A minibinder against Nocardia [acyl-carrier-protein] S-malonyltransferase

A protein surface that combines a strand, small greasy residues on helices and scattered charges poses a chemical problem: a partner must displace water while leaving few polar groups buried without a mate. Such is this site on the [acyl-carrier-protein] S-malonyltransferase of Nocardia. Every structure and outcome here reflects a computer's prediction of the interface, with nothing measured at the bench.

The target sequence, possibly one domain of the protein: MPDVLVGHSLGEIAALVAGGAFTVGEGAEIVYARSQSLRMAADTGEMFAARCEAQRARALGDLMECDSLVVAVESGSHQTVLSGPLETLSRVETIVREAGLSGSRISSPYPFHSPLLASVAEDFRQRLETNTNLSQRPLRRAVYSPILGRLYNDDDEVAELLASDLVLPVRFRAALRHLHGT

The starting binder, 65 residues long: RSKVYVSIDSDNGLTAILYIKNFDAEGFEGDIELQFKYDPDTQSVKVTITDLDTGEARIRTYNFS

Folding the sequences together gives this model.
């Protein structure tokens, strides 16, 4: 049975390098490009880890009536990460506390996996697509994408997928449960 | 059963660490630790590949300016 690599954010880039899609030097360029694009979103939002199931976190988010507040990461059966504007997350934290639920602010400078990063994602995609030093190669090891919910194929446009990762939710618990079940 | 190699993120997403068996790239063969670390102060990426059998590490720093 082949081994499978998985990660998200920076860890997904490391997994793709280890899987052979990019060299170490190309991986470093991708990491740099991502970090440069993220500078556009300084102070726009953060993330909040709520100790509840995703459905309940989604309901709490809906009460805020804020399109930019989303379920960013489904980490486990009793941990769901919300991402959104700072002021909105402060309201969520208050409601969580008043409802007797547990949760904590994640010290993150960015509202990952939310629509607030749409322009960052486009900037990142453009940086990757215009970089003539990057050459995507067929994978030599399987890499699972928590964003796509499947293994990467050699036909996948990795630059687009890495850019999309910034704005799309991560079903990381489901990925690990799937991989451990095989 | 397939082995699952999961990356570990640290330093608020500035560092990723991955343990890999039978790596074959960058002059390394065997079991390694691969680390990517972004330093926002210097705008550089440090890549460290450590041979898990010998403890030998190679460090490459990529400066972007």
């Amino acid at each position: 049975m082949p081994d499978v690599l998985v990660g998200h954010s920076l860890g997904e880039i490391a997994a793709l390098v280890a899987g052979g899609a990019f060299t170490v030097g190309e991986g470093a360029e991708i990491v740099y490009a991502r970090s440069q694009s993220l500078r556009m979103a300084a102070d726009t939002g953060e993330m909040f880890a709520a100790r509840c199931e995703a459905q309940r976190a989604r309901a709490l988010g809906d009460l805020m009536e804020c399109d930019s507040l989303v379920v960013a990461v489904e980490s486990g059966s009793h941990q769901t990460v919300l991402s959104g504007p700072l002021e909105t997350l402060s309201r969520v934290e208050t409601i969580v506390r008043e409802a007797g639920l547990s949760g904590s602010r994640i010290s993150s400078p960015y509202p990952f996996h939310s629509p607030l990063l749409a322009s960052v994602a486009e900037d990142f995609r453009q940086r990757l697509e215009t970089n003539t030093n990057l050459s995507q190669r067929p994978l030599r090891r399987a890499v699972y994408s928590p964003i796509l919910g499947r293994l990467y194929n050699d036909d996948d446009e990795v630059a687009e997928l890495l850019a999309s990762d910034l704005v799309l939710p991560v079903r990381f618990r489901a990925a690990l449960r799937h991989l451990h079940g095989t | 059963r397939s082995k699952v190699y999961v990356s570990i993120d640290s330093d608020n997403g500035l560092t990723a660490i991955l343990y890999i068996k039978n790596f074959d790239a960058e002059g390394f063969e065997g079991d390694i630790e691969l680390q990517f670390k972004y330093d926002p102060d210097t705008q550089s990426v440090k890549v460290t590949i450590t041979d898990l059998d010998t403890g030998e590490a190679r460090i490459r720093t990529y400066n972007f300016s």

Each step mutates the baseline, meaning the best design so far. Mutations are always in the binder, and target residues are identified as such.

Step 1 makes Tyr5→Leu, Asp9→Glu and Leu34→Lys. Tyr5 lies in the first strand, contacting target Asp3 and Leu5 and pairing backbones with target Val4 and Val6. Loop residue Asp9 hydrogen-bonds to target Gly11's backbone, while Leu34 grazes target Ala14, Val17 and Ala18. With these mutations in place, the target is predicted to be engaged far worse than by the baseline. No reliable docking emerges, so blame cannot be assigned, though lysine seems ill suited to nonpolar neighbours.

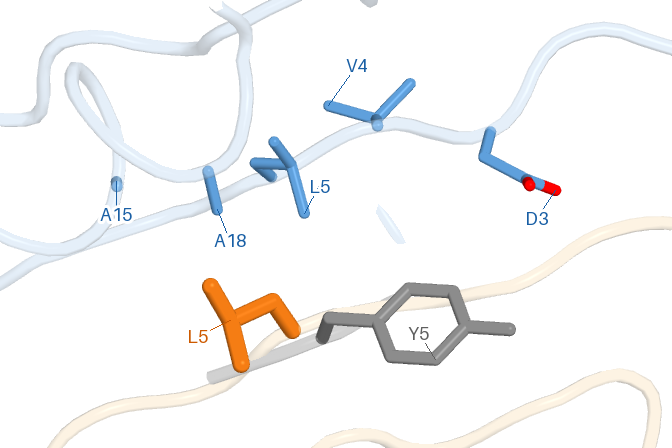
Tyr5→Leu near target Asp3, Val4 and Leu5, with the old side chain gray, the new one orange and target residues blue. Each close-up shows one of several predicted models, with close polar atoms joined by dashes; the text follows the consensus of the predictions, so the two can differ.

Step 2 makes Asn12→Ser, Ala16→Glu and Ile20→Lys. Loop residue Asn12 brushes target Ser107, while second-strand Ala16 and Ile20 rest on target Leu10 and Ala18, respectively. Relative to the baseline, the predicted association weakens greatly. Ser12 and Glu16 hold no lasting contact, and Lys20 sits near target Arg140 and Arg141, where like charges plausibly repel.

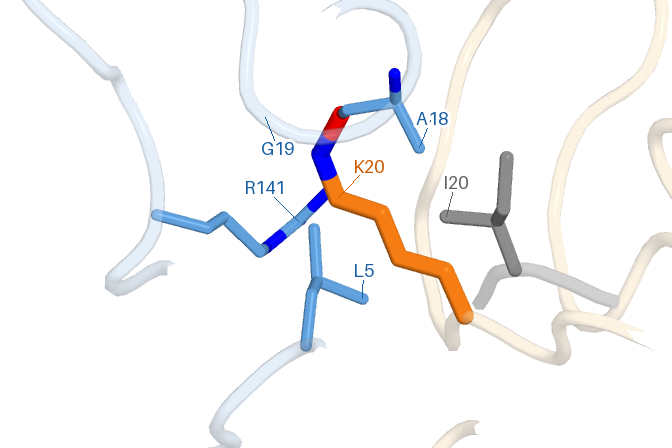
Ile20→Lys beside target Ala18 and Arg141.

Step 3 makes Lys21→Arg and Val45→Tyr. Lys21's loop backbone hydrogen-bonds to target Arg141, and fourth-strand Val45 nestles against helical target Ala28, Val31 and Tyr32. The computed verdict is a probable large impairment. Arg21 keeps the backbone bond, but Tyr45 trades target Tyr32 for Gly27, and binder Gln43 loses its bond to that tyrosine. The ring may be too bulky here.

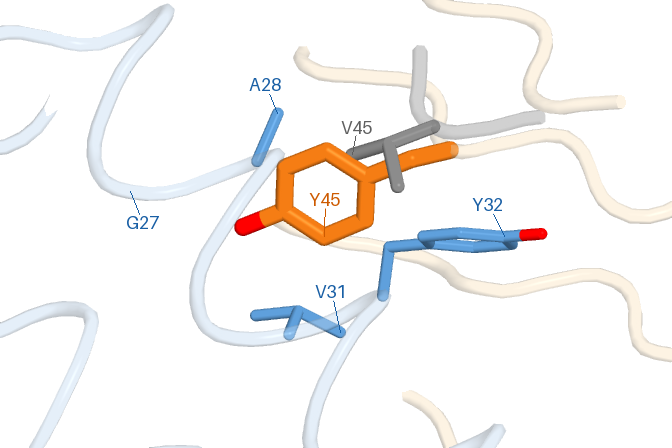
Val45→Tyr among target Gly27, Ala28, Val31 and Tyr32.

Step 4 makes Ala16→Gly and Phe36→Trp. Ala16 touches target Leu10, and third-strand Phe36 fits among target Ala14, Val17, Gly27 and Ala28. With both in place, modelled engagement is far poorer than the baseline's. Trp36 additionally reaches target Val24 and Val31, but Gly16 almost leaves the leucine, and binder Val6 parts from target Val6. A larger ring can touch more while perhaps fitting less well.

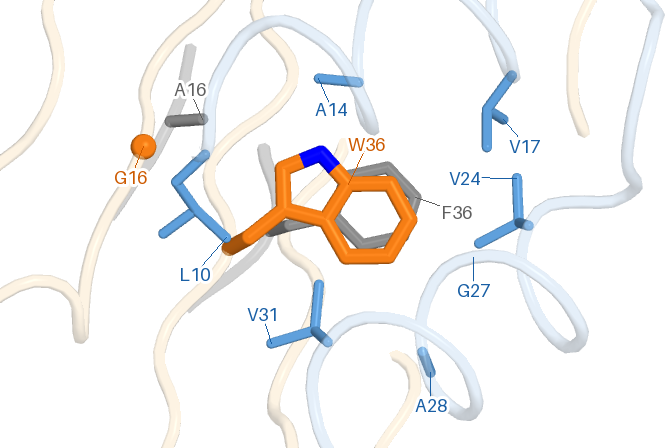
Phe36→Trp and Ala16→Gly with target Leu10, Ala14, Val17 and Val31.

Step 5 makes Val6→Ala, Leu18→Val and Val45→Lys. First-strand Val6 meets target Val6 and Phe172, second-strand Leu18 skims target Ala14, Ala15 and Ala18, and Val45 sits against target Ala28, Val31 and Tyr32. Against the baseline, predicted association falls sharply. The binder finds no dependable placement, possibly because two nonpolar side chains shrink while a charge enters a greasy patch.

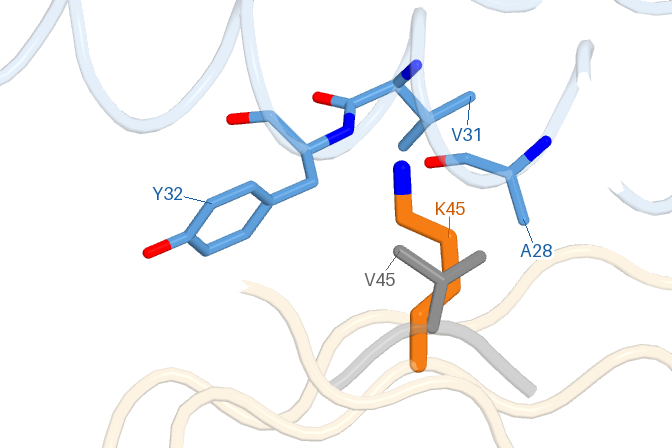
Val45→Lys, overlaid on the baseline pose, near target Ala28, Val31 and Tyr32.

Step 6 makes Phe36→Thr and Tyr38→Val in the third strand. Phe36 lies between target Ala14 and Ala28, and Tyr38 leans on target Tyr32 and Ser35. A severe impairment is the probable result. Thr36 has no persistent partner, and Val38 touches only target Val31. These short side chains likely cannot fill the space the rings occupied.

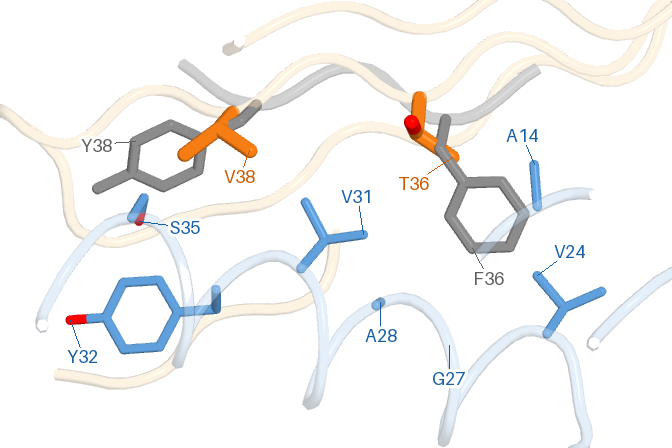
Phe36→Thr and Tyr38→Val facing target Ala14, Ala28, Val31 and Tyr32.

Step 7 makes Val6→Met, Asp9→Tyr and Leu34→Ile. Val6 contacts target Val6 and Phe172, Asp9 bonds to target Gly11, and Leu34 lightly meets the helix around target Val17. With this trio, the target is expected to be engaged worse than by the baseline. Met6 meets target Phe172 and Leu176, Tyr9 lies on target His8, Ser9 and Phe112, and Ile34 loses touch. The new packing may not repay the lost hydrogen bonds, which include Asp9's and the pairing of binder Ser7 with target Val6.

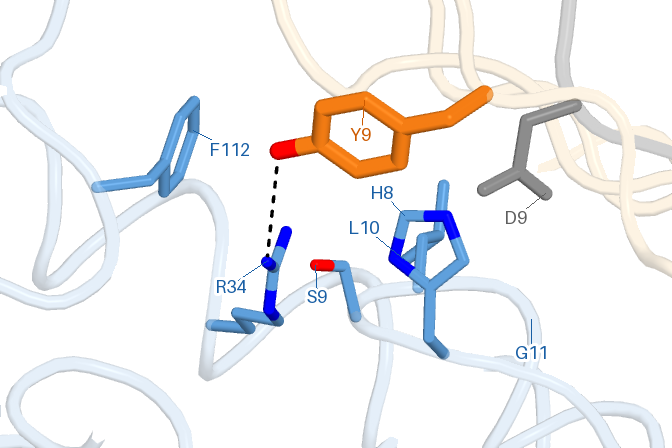
Asp9→Tyr near target His8, Ser9, Gly11 and Phe112.

Step 8 makes Val45→His and Phe64→Asn. Both original residues touch target Ala28 and Tyr32, with Val45 also reaching target Val31 and loop residue Phe64 reaching target Glu29. Compared with the baseline, computed association is much weaker. His45 keeps target Val31 and Tyr32, Asn64 keeps only the tyrosine, and neither covers target Ala28. Polar groups probably make poor replacements on this helix face.

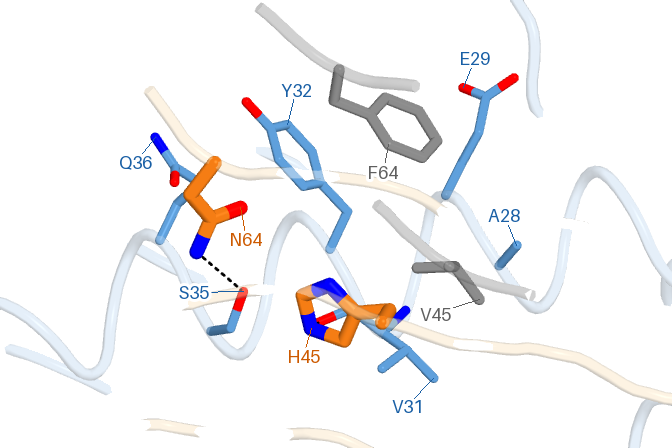
Val45→His and Phe64→Asn along target Ala28, Glu29, Val31 and Tyr32.

Step 9 makes Asp9→His and Phe36→His. Asp9 bonds to target Gly11, and Phe36 occupies the hollow around target Val17 and Gly27. The prediction points to a major impairment. There is no trustworthy complex to inspect, but histidine's smaller, polar ring may be a poor substitute for phenylalanine.

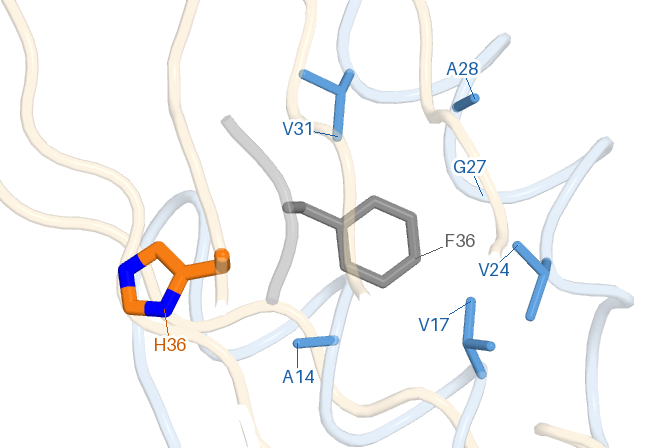
Phe36→His, overlaid on the baseline pose, among target Ala14, Val17, Gly27 and Ala28.

Step 10 makes Ser7→Met and Asn12→Ser. Ser7, just past the first strand, pairs backbones with target Val6 and sits against target Gly11, while Asn12 brushes target Ser107. With these in place, predicted engagement drops far below the baseline's. Ser12 only skims target Ser107 through Pro109, Met7 has no stable contact, and binder Lys3 unpairs from target Val4. Methionine's bulk may pry the strands apart.

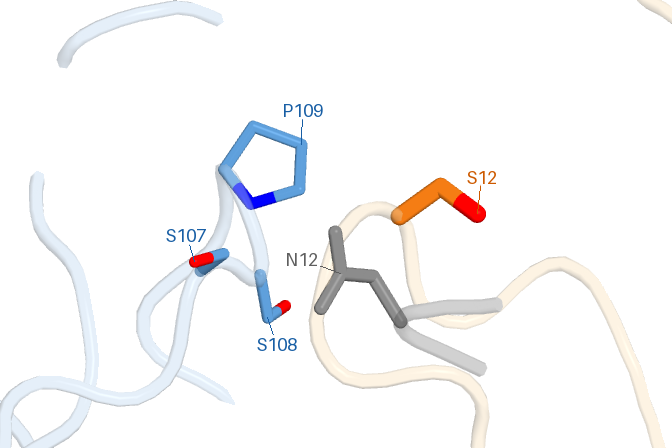
Asn12→Ser beside target Ser107, Ser108 and Pro109.

Step 11 makes Ser2→Gly and Phe23→Tyr, both in loops. Ser2 hydrogen-bonds to target Pro2's backbone, and Phe23 grazes target Ala18 and Arg141. Relative to the baseline, the predicted association strengthens. Gly2 forms a backbone bond with target Met1, Tyr23 settles on target Ala18, and binder Glu26 gains target Thr23, although Tyr5 loses its hydrogen bond to target Asp3. Glycine's flexibility may extend the strand pairing, but either mutation could be responsible. Both enter the baseline.

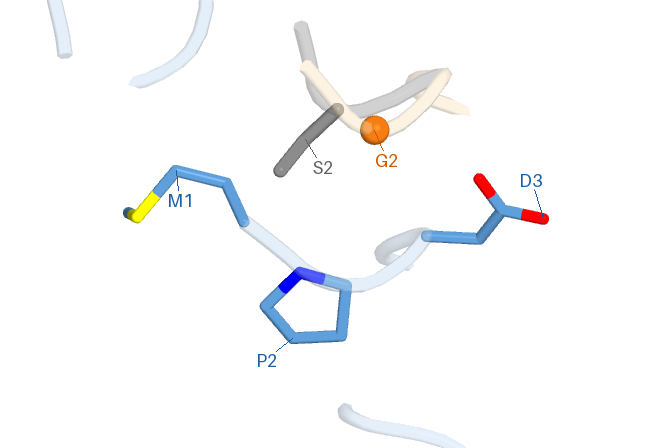
Ser2→Gly beside target Met1, Pro2 and Asp3.

Step 12 makes Asn12→Asp, Phe36→Ser and Tyr38→Arg. In this baseline Asn12 hydrogen-bonds to target Ser107, Phe36 fills its hollow by target Val17, and Tyr38 touches target Ser35. The likely effect, as modelled, is a large impairment. No convincing arrangement forms, and the loss of both aromatic rings is a plausible cause.

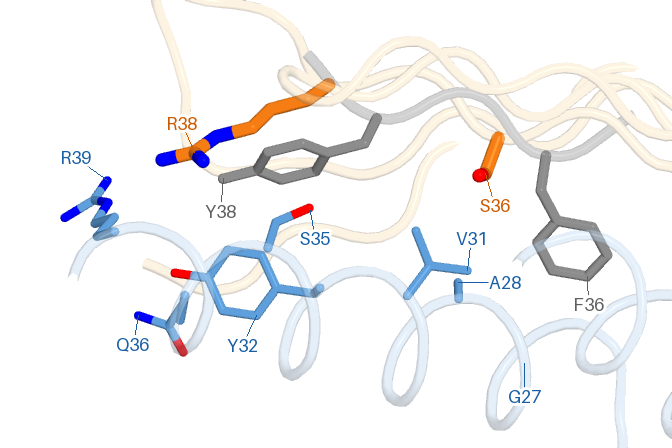
Phe36→Ser and Tyr38→Arg near target Ala28, Tyr32, Ser35 and Arg39.

Step 13 makes Glu26→Ser and Gln43→Tyr. Loop residue Glu26 lies against target Thr23 and Val24, bonding to the latter's backbone, and fourth-strand Gln43 hydrogen-bonds to target Tyr32. With this pair, modelled engagement is worse than the baseline's. Tyr43 rests on target Tyr32 and bonds to target Arg39, but Ser26 loses contact. Serine may be too short to replace glutamate at the start of that helix.

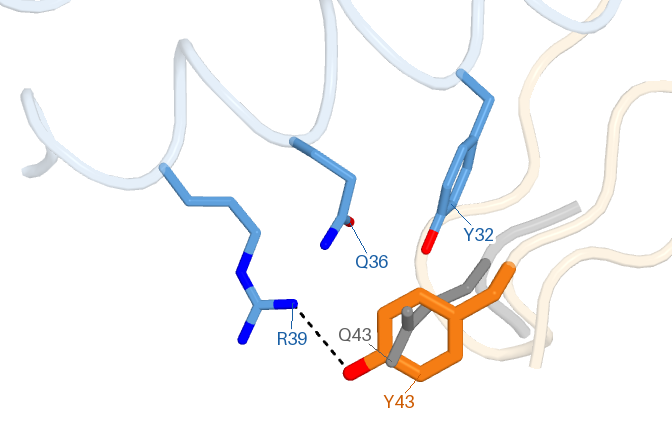
Gln43→Tyr with target Tyr32, Gln36 and Arg39.

Step 14 makes Tyr5→Ala and Asp9→Glu. Tyr5 covers target Asp3 and Leu5 within the strand pairing, and Asp9 now bonds to the backbones of target Leu10 and Gly11. Predicted association weakens substantially from the baseline. Ala5 merely grazes target Val4 and Val6, Glu9 holds nothing steadily, and backbone bonds from binder Gly2 and Lys3 disappear. The ring probably braces the pairing, and aspartate's exact length may matter too.

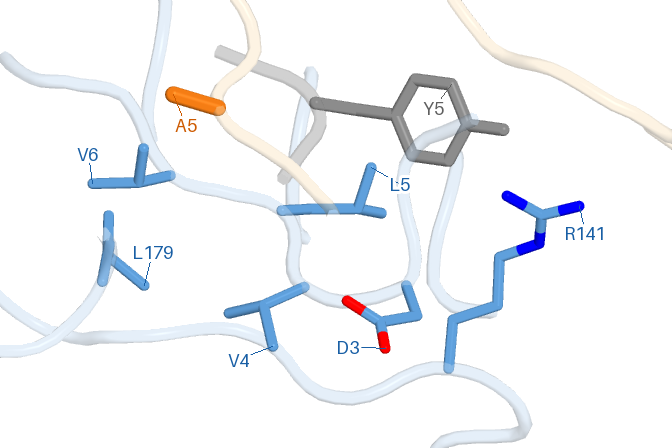
Tyr5→Ala opposite target Asp3, Val4, Leu5 and Val6.

Step 15 makes Val6→Glu and Phe36→Lys. Val6 touches target Val6, Phe172 and Leu176, and Phe36 contacts target Ala14, Val17, Gly27 and Ala28. The forecast is a probable heavy impairment. Glu6 stays against target Phe172 and Leu176, while Lys36 only skims the hollow. Both put charge in nonpolar surroundings, where shedding water is likely costly.

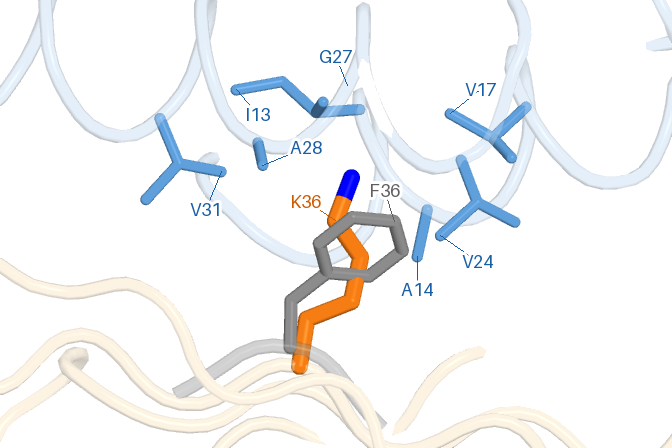
Phe36→Lys among target Ile13, Ala14, Val17 and Val31.

Step 16 makes Lys3→Arg, Asp11→Pro and Asn12→Asp. First-strand Lys3 bonds through its backbone to target Asp3 and Val4, loop residue Asp11 has no regular partner, and Asn12 bonds to target Ser107. With these in place, the target is predicted to be engaged better than by the baseline. Arg3 keeps the backbone bonds, while Pro11 and Asp12 only brush the target loop around Ser107. The contacts do not explain the gain, though proline may stiffen the binder's loop. All three are carried forward, and Asp12's presence suggests that step 12 suffered mainly from its other mutations.

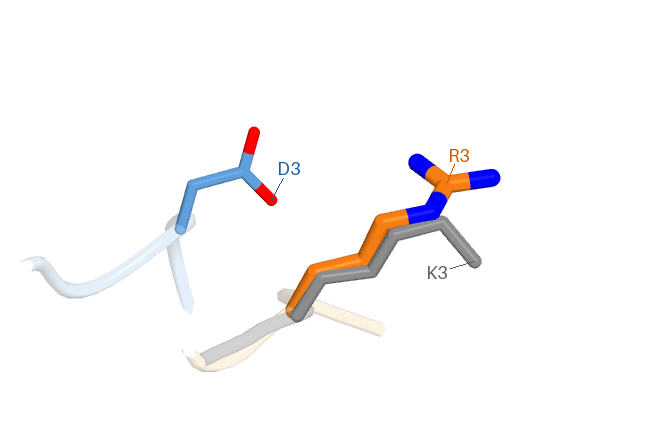
Lys3→Arg beside target Asp3.

Step 17 makes Gly13→Val and Glu26→Thr. Loop residue Gly13 grazes target Leu10, and Glu26 holds target Thr23 and Val24. Relative to the baseline, computed association is far weaker. Neither new residue keeps a contact, the binder shifts, and Gly2 and Arg3 lose their backbone bonds. Valine may forbid a turn that glycine allows, and threonine, like serine, may lack glutamate's reach.

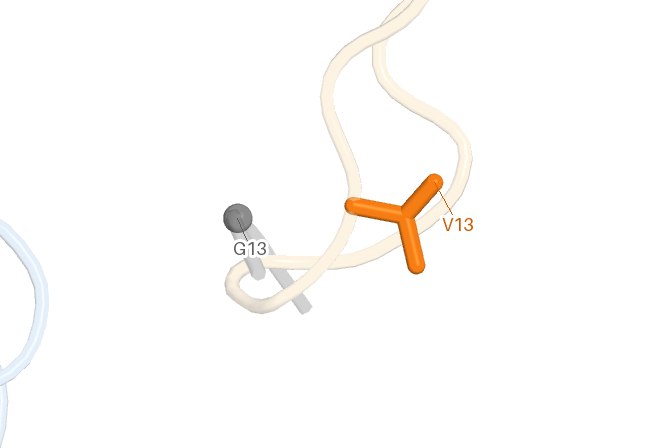
Gly13→Val, with the old binder overlaid on the new pose and no target residue close enough to draw.

The best design is therefore that of step 16, carrying Ser2→Gly, Lys3→Arg, Asp11→Pro, Asn12→Asp and Phe23→Tyr. It is predicted to bind better than the start, with a confidently modelled interface.

Its sequence: RGRVYVSIDSPDGLTAILYIKNYDAEGFEGDIELQFKYDPDTQSVKVTITDLDTGEARIRTYNFS

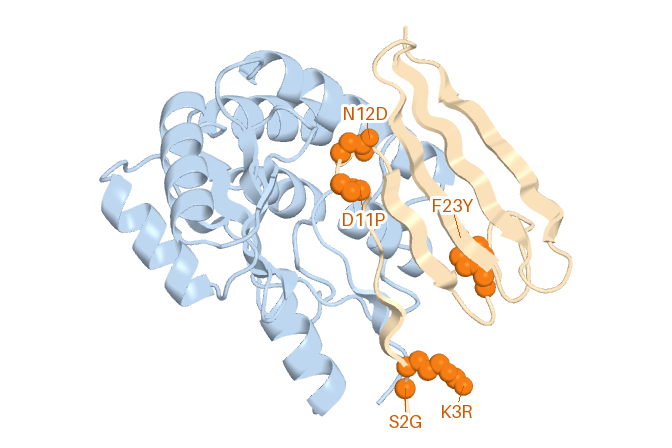
The final complex, with the target pale blue, the binder pale orange and side chains differing from the start as orange spheres.

The predictions favor a binder that pairs its backbone with the target's opening strand, from Gly2 through Ser7, with a ring at position 5 and a compact nonpolar Val6 facing target Phe172. Against the helices they favor Phe36 in the hollow by target Val17 and Gly27, small hydrophobic Val45 beside target Ala28, and aromatic Tyr38 and Phe64 alongside, with nonpolar Ala16 and Ile20 covering target Leu10 and Ala18. They also favor carboxylates of the right length, Asp9 and Glu26, reaching the backbone at target Leu10, Gly11 and Val24.

They disfavor charged or polar groups in the greasy patches, positive side chains near target Arg140 and Arg141, resizing positions 36 and 45, and bulk at positions 7 and 13. The modelled gains come from peripheral changes that leave the nonpolar core intact. Because mutations always arrive in groups, each positional preference remains an inference.